# Mutating a nanobody against an Nlp family regulator

The starting design was a nanobody (VHH) modelled against a transcriptional regulator of the Nlp family from Pseudovibrio. All structures and effects on binding were computed, and none was measured.

Target sequence: MTHTREDDMDSAEILFLLRKAGRSYAFVDRTYTLPKGTAVNTARQPHPRGEQALAKVLGLSPLNIWPSRYDASTGERLSPQPLENYRTQRILAQRQNVTPDLTCEAAA

Starting nanobody: EVQLVESGGGLVQTGDSLRLSCAASGSDIEKDVAAWFRQAPGKQRELVARVIFGDKIYYADFAKVRFTISRDTAKQTVYLQMSSLRPEDTAVYYCAVFIFLDRYWGQGTQVTVSS

Co-folded model of the target and the binder:
Amino acid sequence: MTHTREDDMDSAEILFLLRKAGRSYAFVDRTYTLPKGTAVNTARQPHPRGEQALAKVLGLSPLNIWPSRYDASTGERLSPQPLENYRTQRILAQRQNVTPDLTCEAAA
Amino acid sequence: EVQLVESGGGLVQTGDSLRLSCAASGSDIEKDVAAWFRQAPGKQRELVARVIFGDKIYYADFAKVRFTISRDTAKQTVYLQMSSLRPEDTAVYYCAVFIFLDRYWGQGTQVTVSS
């Protein structure tokens, strides 16, 4: 069976590994001639070229970084990706930006 | 050149334990993906377990309780400890390694579990 997004490295873990190598998401974009912001966005959702670029910079297989995006048996990238890999979380996060304050005196 | 050599298969009885070994040369099993697969007669090859960077491990449902994957990076060897073996575990067991996105197989080792 396939892995879920919970098995994937999150953007903070990827950043930690990049920083251990003296690199950054911006370095990945520049080195592989990717649009600005592509590598960081790849940590949050599927992007074929960003995945290869990040994996090469980290010296890891993309299967190690995002098990949910690749077939466990063949190693082939999934197409289409599992539904949970798509942006439903970003839509919810965007709606959260309009939520008013909730710091009330009852929180003491 | 990548070479994977499995060993440890054989004929055992129901309830027995067996440990399979896979000597991997030409790969870095700490950073590469290492896995065990099996193929029973007339069935498709199926994932048993895999270990990825950071010792993160995935098991197929049938293997979760009875099988343990591990690795010894100093020996470049991947293991599959199988316990409480059943006749339905009878299969050829294959070691696999993924280097980046390229998959490499061993020749396989036969495990036969009798009643």

Residues are numbered sequentially along each chain, not by an antibody scheme.

All three of the nanobody's binding loops met the target around its segment from L60 to N64. In CDR1, K31 lay against target L60 and hydrogen-bonded through its backbone to N64, while V33 touched L63. In CDR2, F53 sat among target L17, L60 and N64, making another backbone hydrogen bond to N64, which binder I52 also touched. Binder R50 and Y58 met target H3.

In CDR3, F100 rested on target Q52, A55, K56 and P62, L101 on P62 and Y70, and F98 on L63, T74 and G75. Binder R103 and framework residue F37 engaged target S73. This design was the first running best.

## 1. L101F

Following L101F, the complex showed greatly impaired predicted binding. The binder's leucine had fitted against target P62 and Y70, but with phenylalanine the nanobody could not be placed reliably. Both side chains are hydrophobic, so the difficulty was probably the size and shape of the rigid ring. The starting design remained the running best.

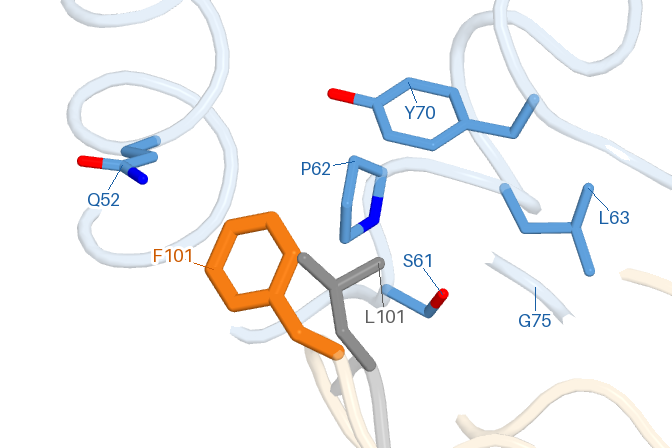
L101F near target P62, L63 and Y70, with the old side chain in gray, the new one in orange and target residues in blue. Here and below, any dashes link polar atoms that lie close in one sampled model; the text counts only contacts that most of the models share.

## 2. F98H+L101K

F98H+L101K appeared to impair modelled binding severely and was dropped. Binder F98 had covered target L63, T74 and G75, and L101 had covered P62 and Y70. The variant had no dependable pose. Polar or charged groups plausibly suited this largely nonpolar surface poorly, although the effects of the two mutations could not be separated.

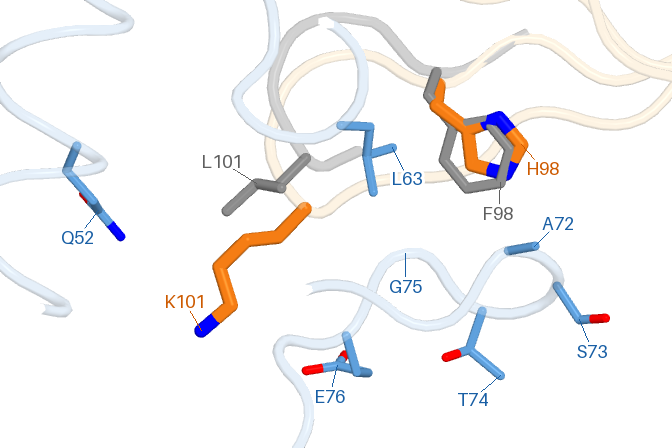
F98H+L101K laid onto the earlier design's pose, near target Q52, L63, T74 and G75.

## 3. V33L

The predicted change in binding for V33L was a decrease, so valine stayed. Both residues touched target L63, and the extra carbon of leucine found no new partner. The contacts alone did not explain the loss, though space here may have been limited.

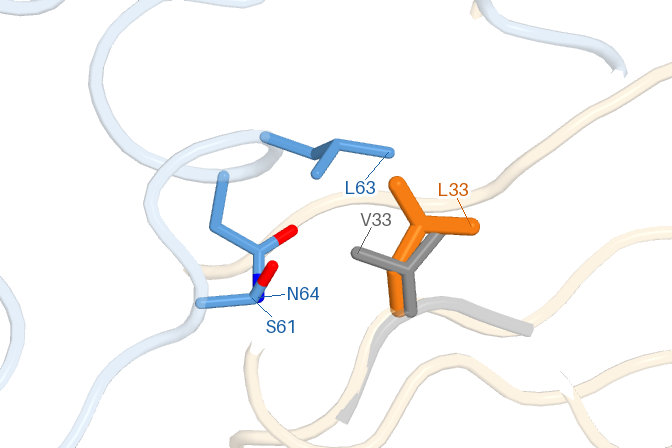
V33L beside target S61, L63 and N64.

## 4. R103M

Variant R103M, assessed against the target, gave a loss in computed affinity. The binder's arginine had leaned on target T74 and hydrogen-bonded to the backbone of S73. Methionine kept the T74 contact, but its side chain cannot donate a hydrogen bond, which probably accounted for the loss. Arginine was retained.

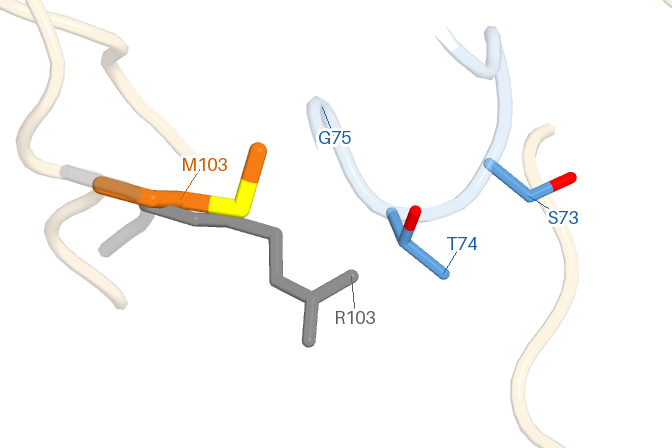
R103M beside target S73, T74 and G75.

## 5. R103G

Incorporating R103G was predicted to reduce affinity sharply, and the running best stood. Glycine removed the side chain that had reached target S73 and T74, and the binding arrangement became uncertain. The larger penalty than with methionine suggested that the long side chain had value beyond its hydrogen bond, or that glycine loosened CDR3.

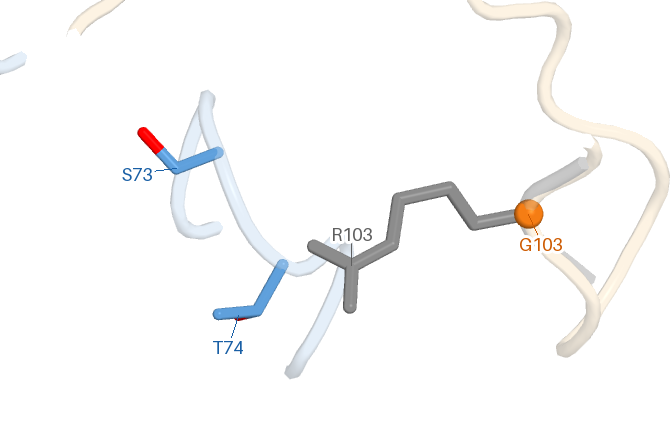
R103G laid onto the earlier design's pose, beside target S73 and T74.

## 6. F53Q

Following F53Q, modelled binding was much weaker. The binder's phenylalanine had nestled against target L17, L60 and N64, whereas glutamine yielded no trustworthy placement. An amide is a poor partner for two leucines, so the likely cost was lost hydrophobic burial. The variant was set aside.

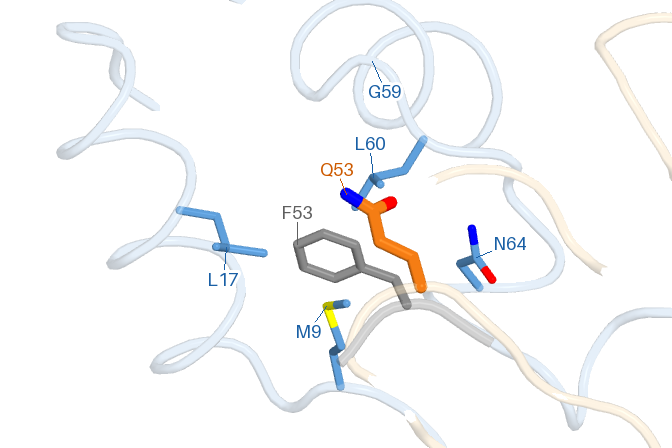
F53Q laid onto the earlier design's pose, among target M9, L17, L60 and N64.

## 7. F53G

F53G appeared to impair predicted binding heavily and was also discarded. Without the ring against target L17, L60 and N64, the complex could not be modelled with confidence. Glycine could in principle still form the backbone hydrogen bond to N64, which suggested that the side chain itself was needed.

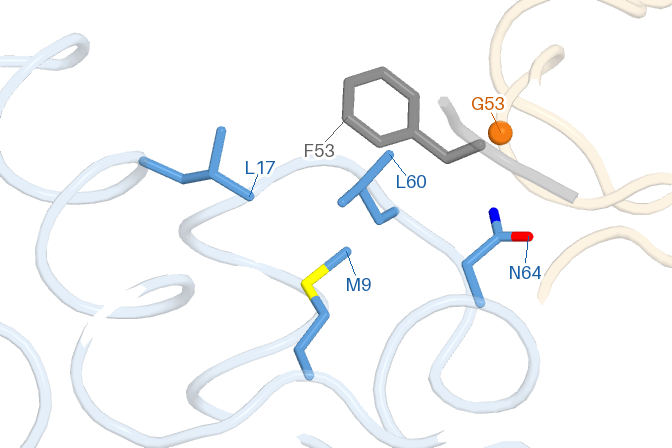
F53G laid onto the earlier design's pose, among target M9, L17, L60 and N64.

## 8. F100I

For F100I, the computed change in binding was a decrease. Phenylalanine had spanned target Q52, A55, K56 and P62, with a backbone hydrogen bond to S61. Isoleucine touched only target K56 and G59 and lacked that bond.

Other contacts shifted too. Binder L101 exchanged target Y70 for Q52, K31 lost its packing against L60, and R103 moved its hydrogen bond from the backbone of S73 to that of T74. The broad ring seemed to help seat the wider interface, and it was kept.

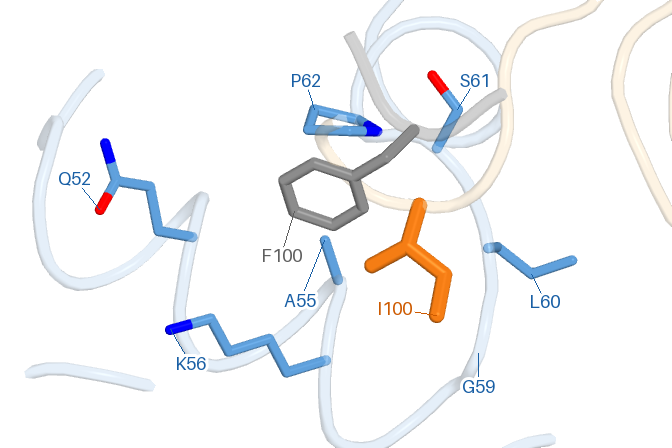
F100I near target Q52, A55, K56, G59, S61 and P62.

## 9. K56Y

Variant K56Y showed a large loss in predicted affinity and was not kept. The binder's own K56, in CDR2, had only grazed target D7, yet tyrosine left the nanobody without a reliable pose. So faint a contact did not explain the result, although a positive charge may have suited this acidic part of the target.

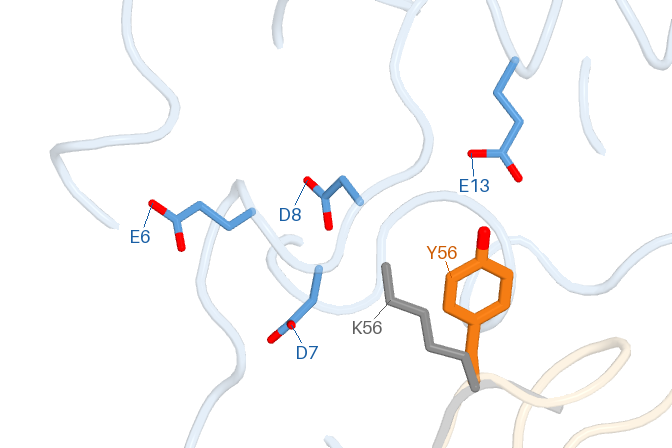
Binder mutation K56Y laid onto the earlier design's pose, near target E6, D7, D8 and E13.

## 10. K31R+A34M

Incorporating K31R+A34M was predicted to boost affinity, and this variant became the running best. Binder R31 preserved lysine's contact with target L60 and its backbone hydrogen bond to N64, while adding hydrogen bonds to the backbones of L58 and G59. Arginine's guanidinium group has several donors, which suit neighbouring carbonyls at a helix end. Binder L101 also gained contact with target L63.

Neither alanine nor methionine at binder position 34 touched the target consistently. Arginine offered the more visible explanation, but the gain could be assigned only to the pair.

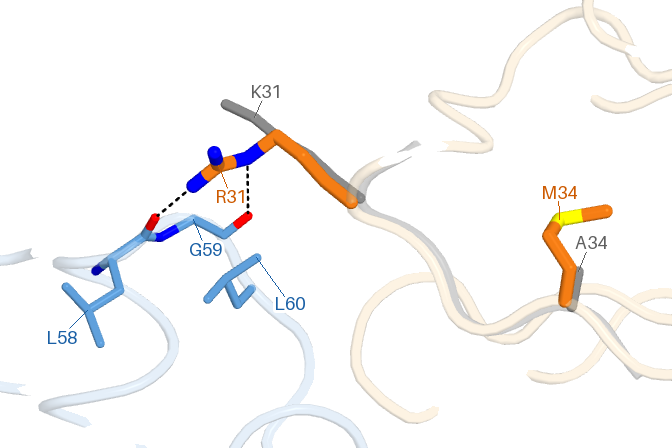
K31R+A34M with target L58, G59 and L60.

## 11. R31G

Following R31G, the complex showed far poorer computed binding than the new running best, so arginine stayed. Glycine had no side chain to offer target L58, G59 or L60, and no convincing pose emerged. Lost contacts and a more flexible CDR1 could both have contributed. Binder M34, still present, did not compensate.

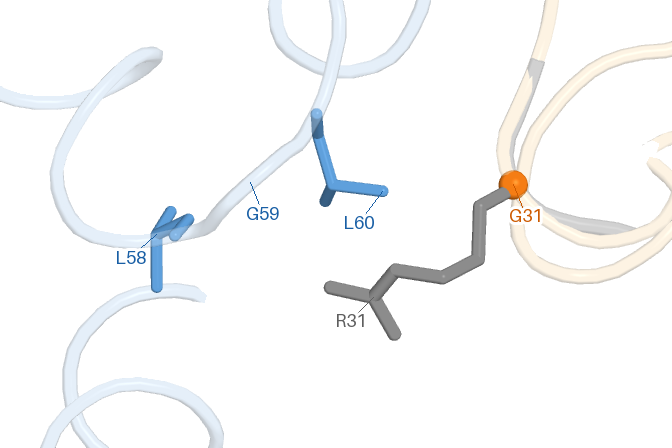
R31G laid onto the earlier design's pose, beside target L58, G59 and L60.

## 12. V33P

V33P appeared to improve modelled binding and joined the running best. Valine had touched only target L63, whereas proline touched S61, L63 and N64. Its compact ring probably fitted more closely against this segment and may also have restrained CDR1. Together with the result for leucine, this suggested that shape mattered more here than added bulk.

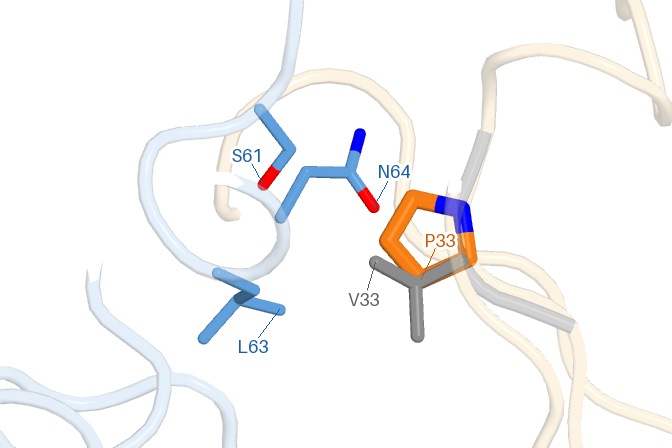
V33P beside target S61, L63 and N64.

## 13. L101Y

The predicted change in binding for L101Y was a steep decrease. Leucine now contacted target P62, L63 and Y70. Tyrosine kept P62 and reached Q52 but lost the other two.

Some contacts formed elsewhere, but binder R31 lost its hydrogen bond to target G59, F53 lost L60, and F100 lost Q52. As with phenylalanine, an aromatic ring seemed too bulky for the site, here disturbing all three loops. Leucine was retained.

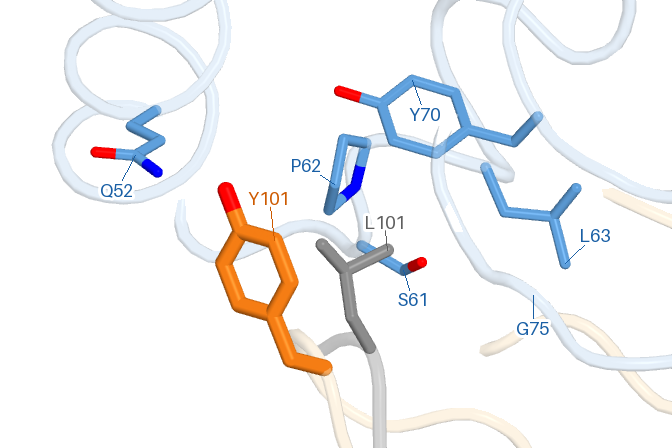
L101Y near target Q52, P62, L63 and Y70.

## 14. L101M

Variant L101M gave a loss in computed affinity and was set aside. Methionine still touched target P62 and Y70, but both it and binder P33 lost contact with L63. A flexible hydrophobic chain was apparently easier to accommodate than a ring, yet did not fill the site as branched leucine had.

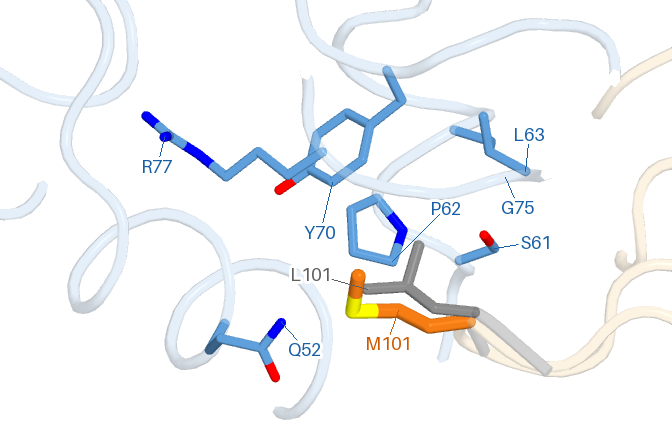
L101M near target P62, L63, Y70 and R77.

## 15. F53D

Incorporating F53D was expected to reduce affinity drastically, leaving the running best unchanged. By this stage the binder's ring touched target M9 as well as L17, L60 and N64. Aspartate produced no credible pose, probably because burying a charge among methionine and leucines costs hydration and offers little in return.

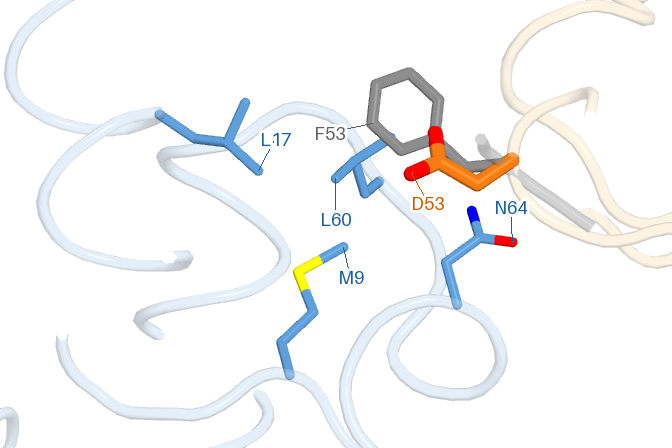
F53D laid onto the earlier design's pose, among target M9, L17, L60 and N64.

## 16. I57T

Following I57T, the complex showed greatly improved predicted binding, and the variant became the running best. Neither residue at this CDR2 position made a lasting contact with the target. The changes lay nearby, where binder K56 gained a salt bridge with target E13 and binder R50 gained contact with M1. The smaller, more polar threonine may have let the loop settle differently, but the contacts did not reveal how.

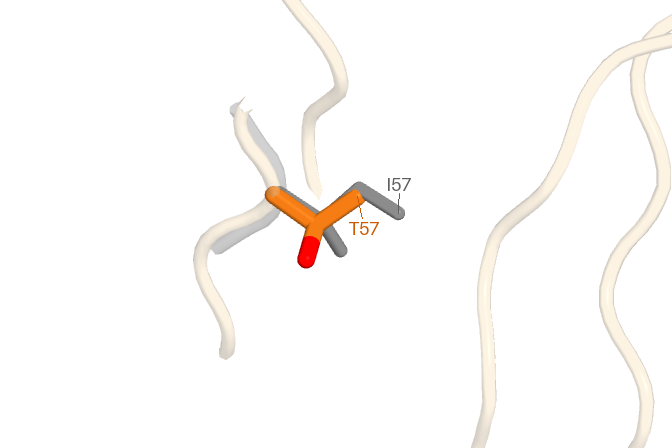
I57T, with no target residue close enough to be drawn.

## 17. F53H

F53H appeared to impair computed binding greatly and was not carried forward. Histidine kept the contacts with target L60 and N64, including the backbone hydrogen bond, but lost M9 and L17. Among other shifts, binder K56 traded its salt bridge with target E13 for a hydrogen bond to the backbone of D7, and R50 lost M1. A smaller, more polar ring apparently could not cover the whole hydrophobic patch.

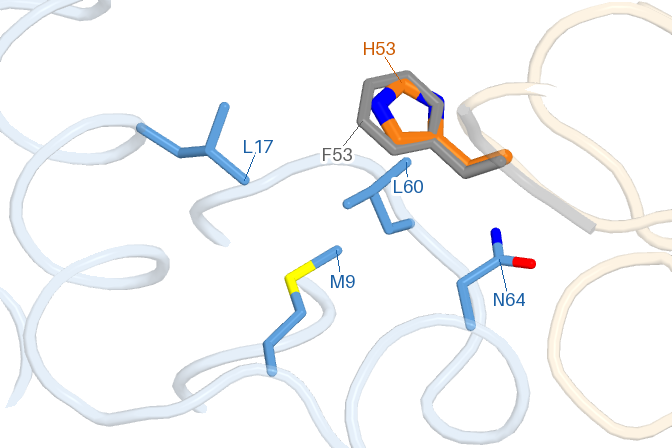
F53H among target M9, L17, L60 and N64.

## The final design

The overall best was variant 16, carrying K31R+V33P+A34M+I57T. It was predicted to bind far better than the starting design, and its interface was modelled with confidence.

Final nanobody: EVQLVESGGGLVQTGDSLRLSCAASGSDIERDPMAWFRQAPGKQRELVARVIFGDKTYYADFAKVRFTISRDTAKQTVYLQMSSLRPEDTAVYYCAVFIFLDRYWGQGTQVTVSS

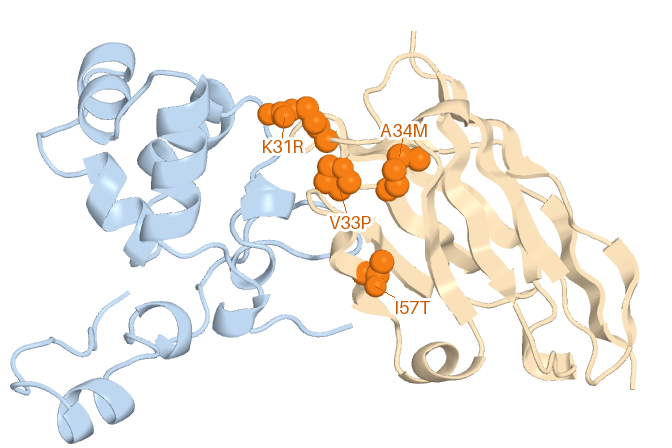
The whole final complex, with the target in pale blue, the binder in pale orange and the side chains that differ from the start as orange spheres.

## What this target wants from a binder

The predictions favored closely fitted hydrophobic side chains around the target's L60 to N64 segment. On the binder, that meant phenylalanine at 53 for the patch of M9, L17 and L60, phenylalanine at 100 across the helix bearing Q52, A55 and K56, leucine at 101 against P62, L63 and Y70, and compact proline at 33. Binder F98 also covered L63, though it was never changed alone.

Around that core, the predictions favored basic binder residues: R31 for the backbone of target L58 and G59, R103 for the backbone of S73, and K56 for E13. Away from the contact surface, they favored threonine at 57, while the contribution of M34 remained unresolved.

The changes they argued against were polar or charged residues at 53, aromatic rings at 101, glycine at 31, 53 or 103, and tyrosine at 56. Even the milder hydrophobic exchanges V33L, F100I and L101M lowered predicted affinity, suggesting that this surface called for the matching shape as well as the matching chemistry.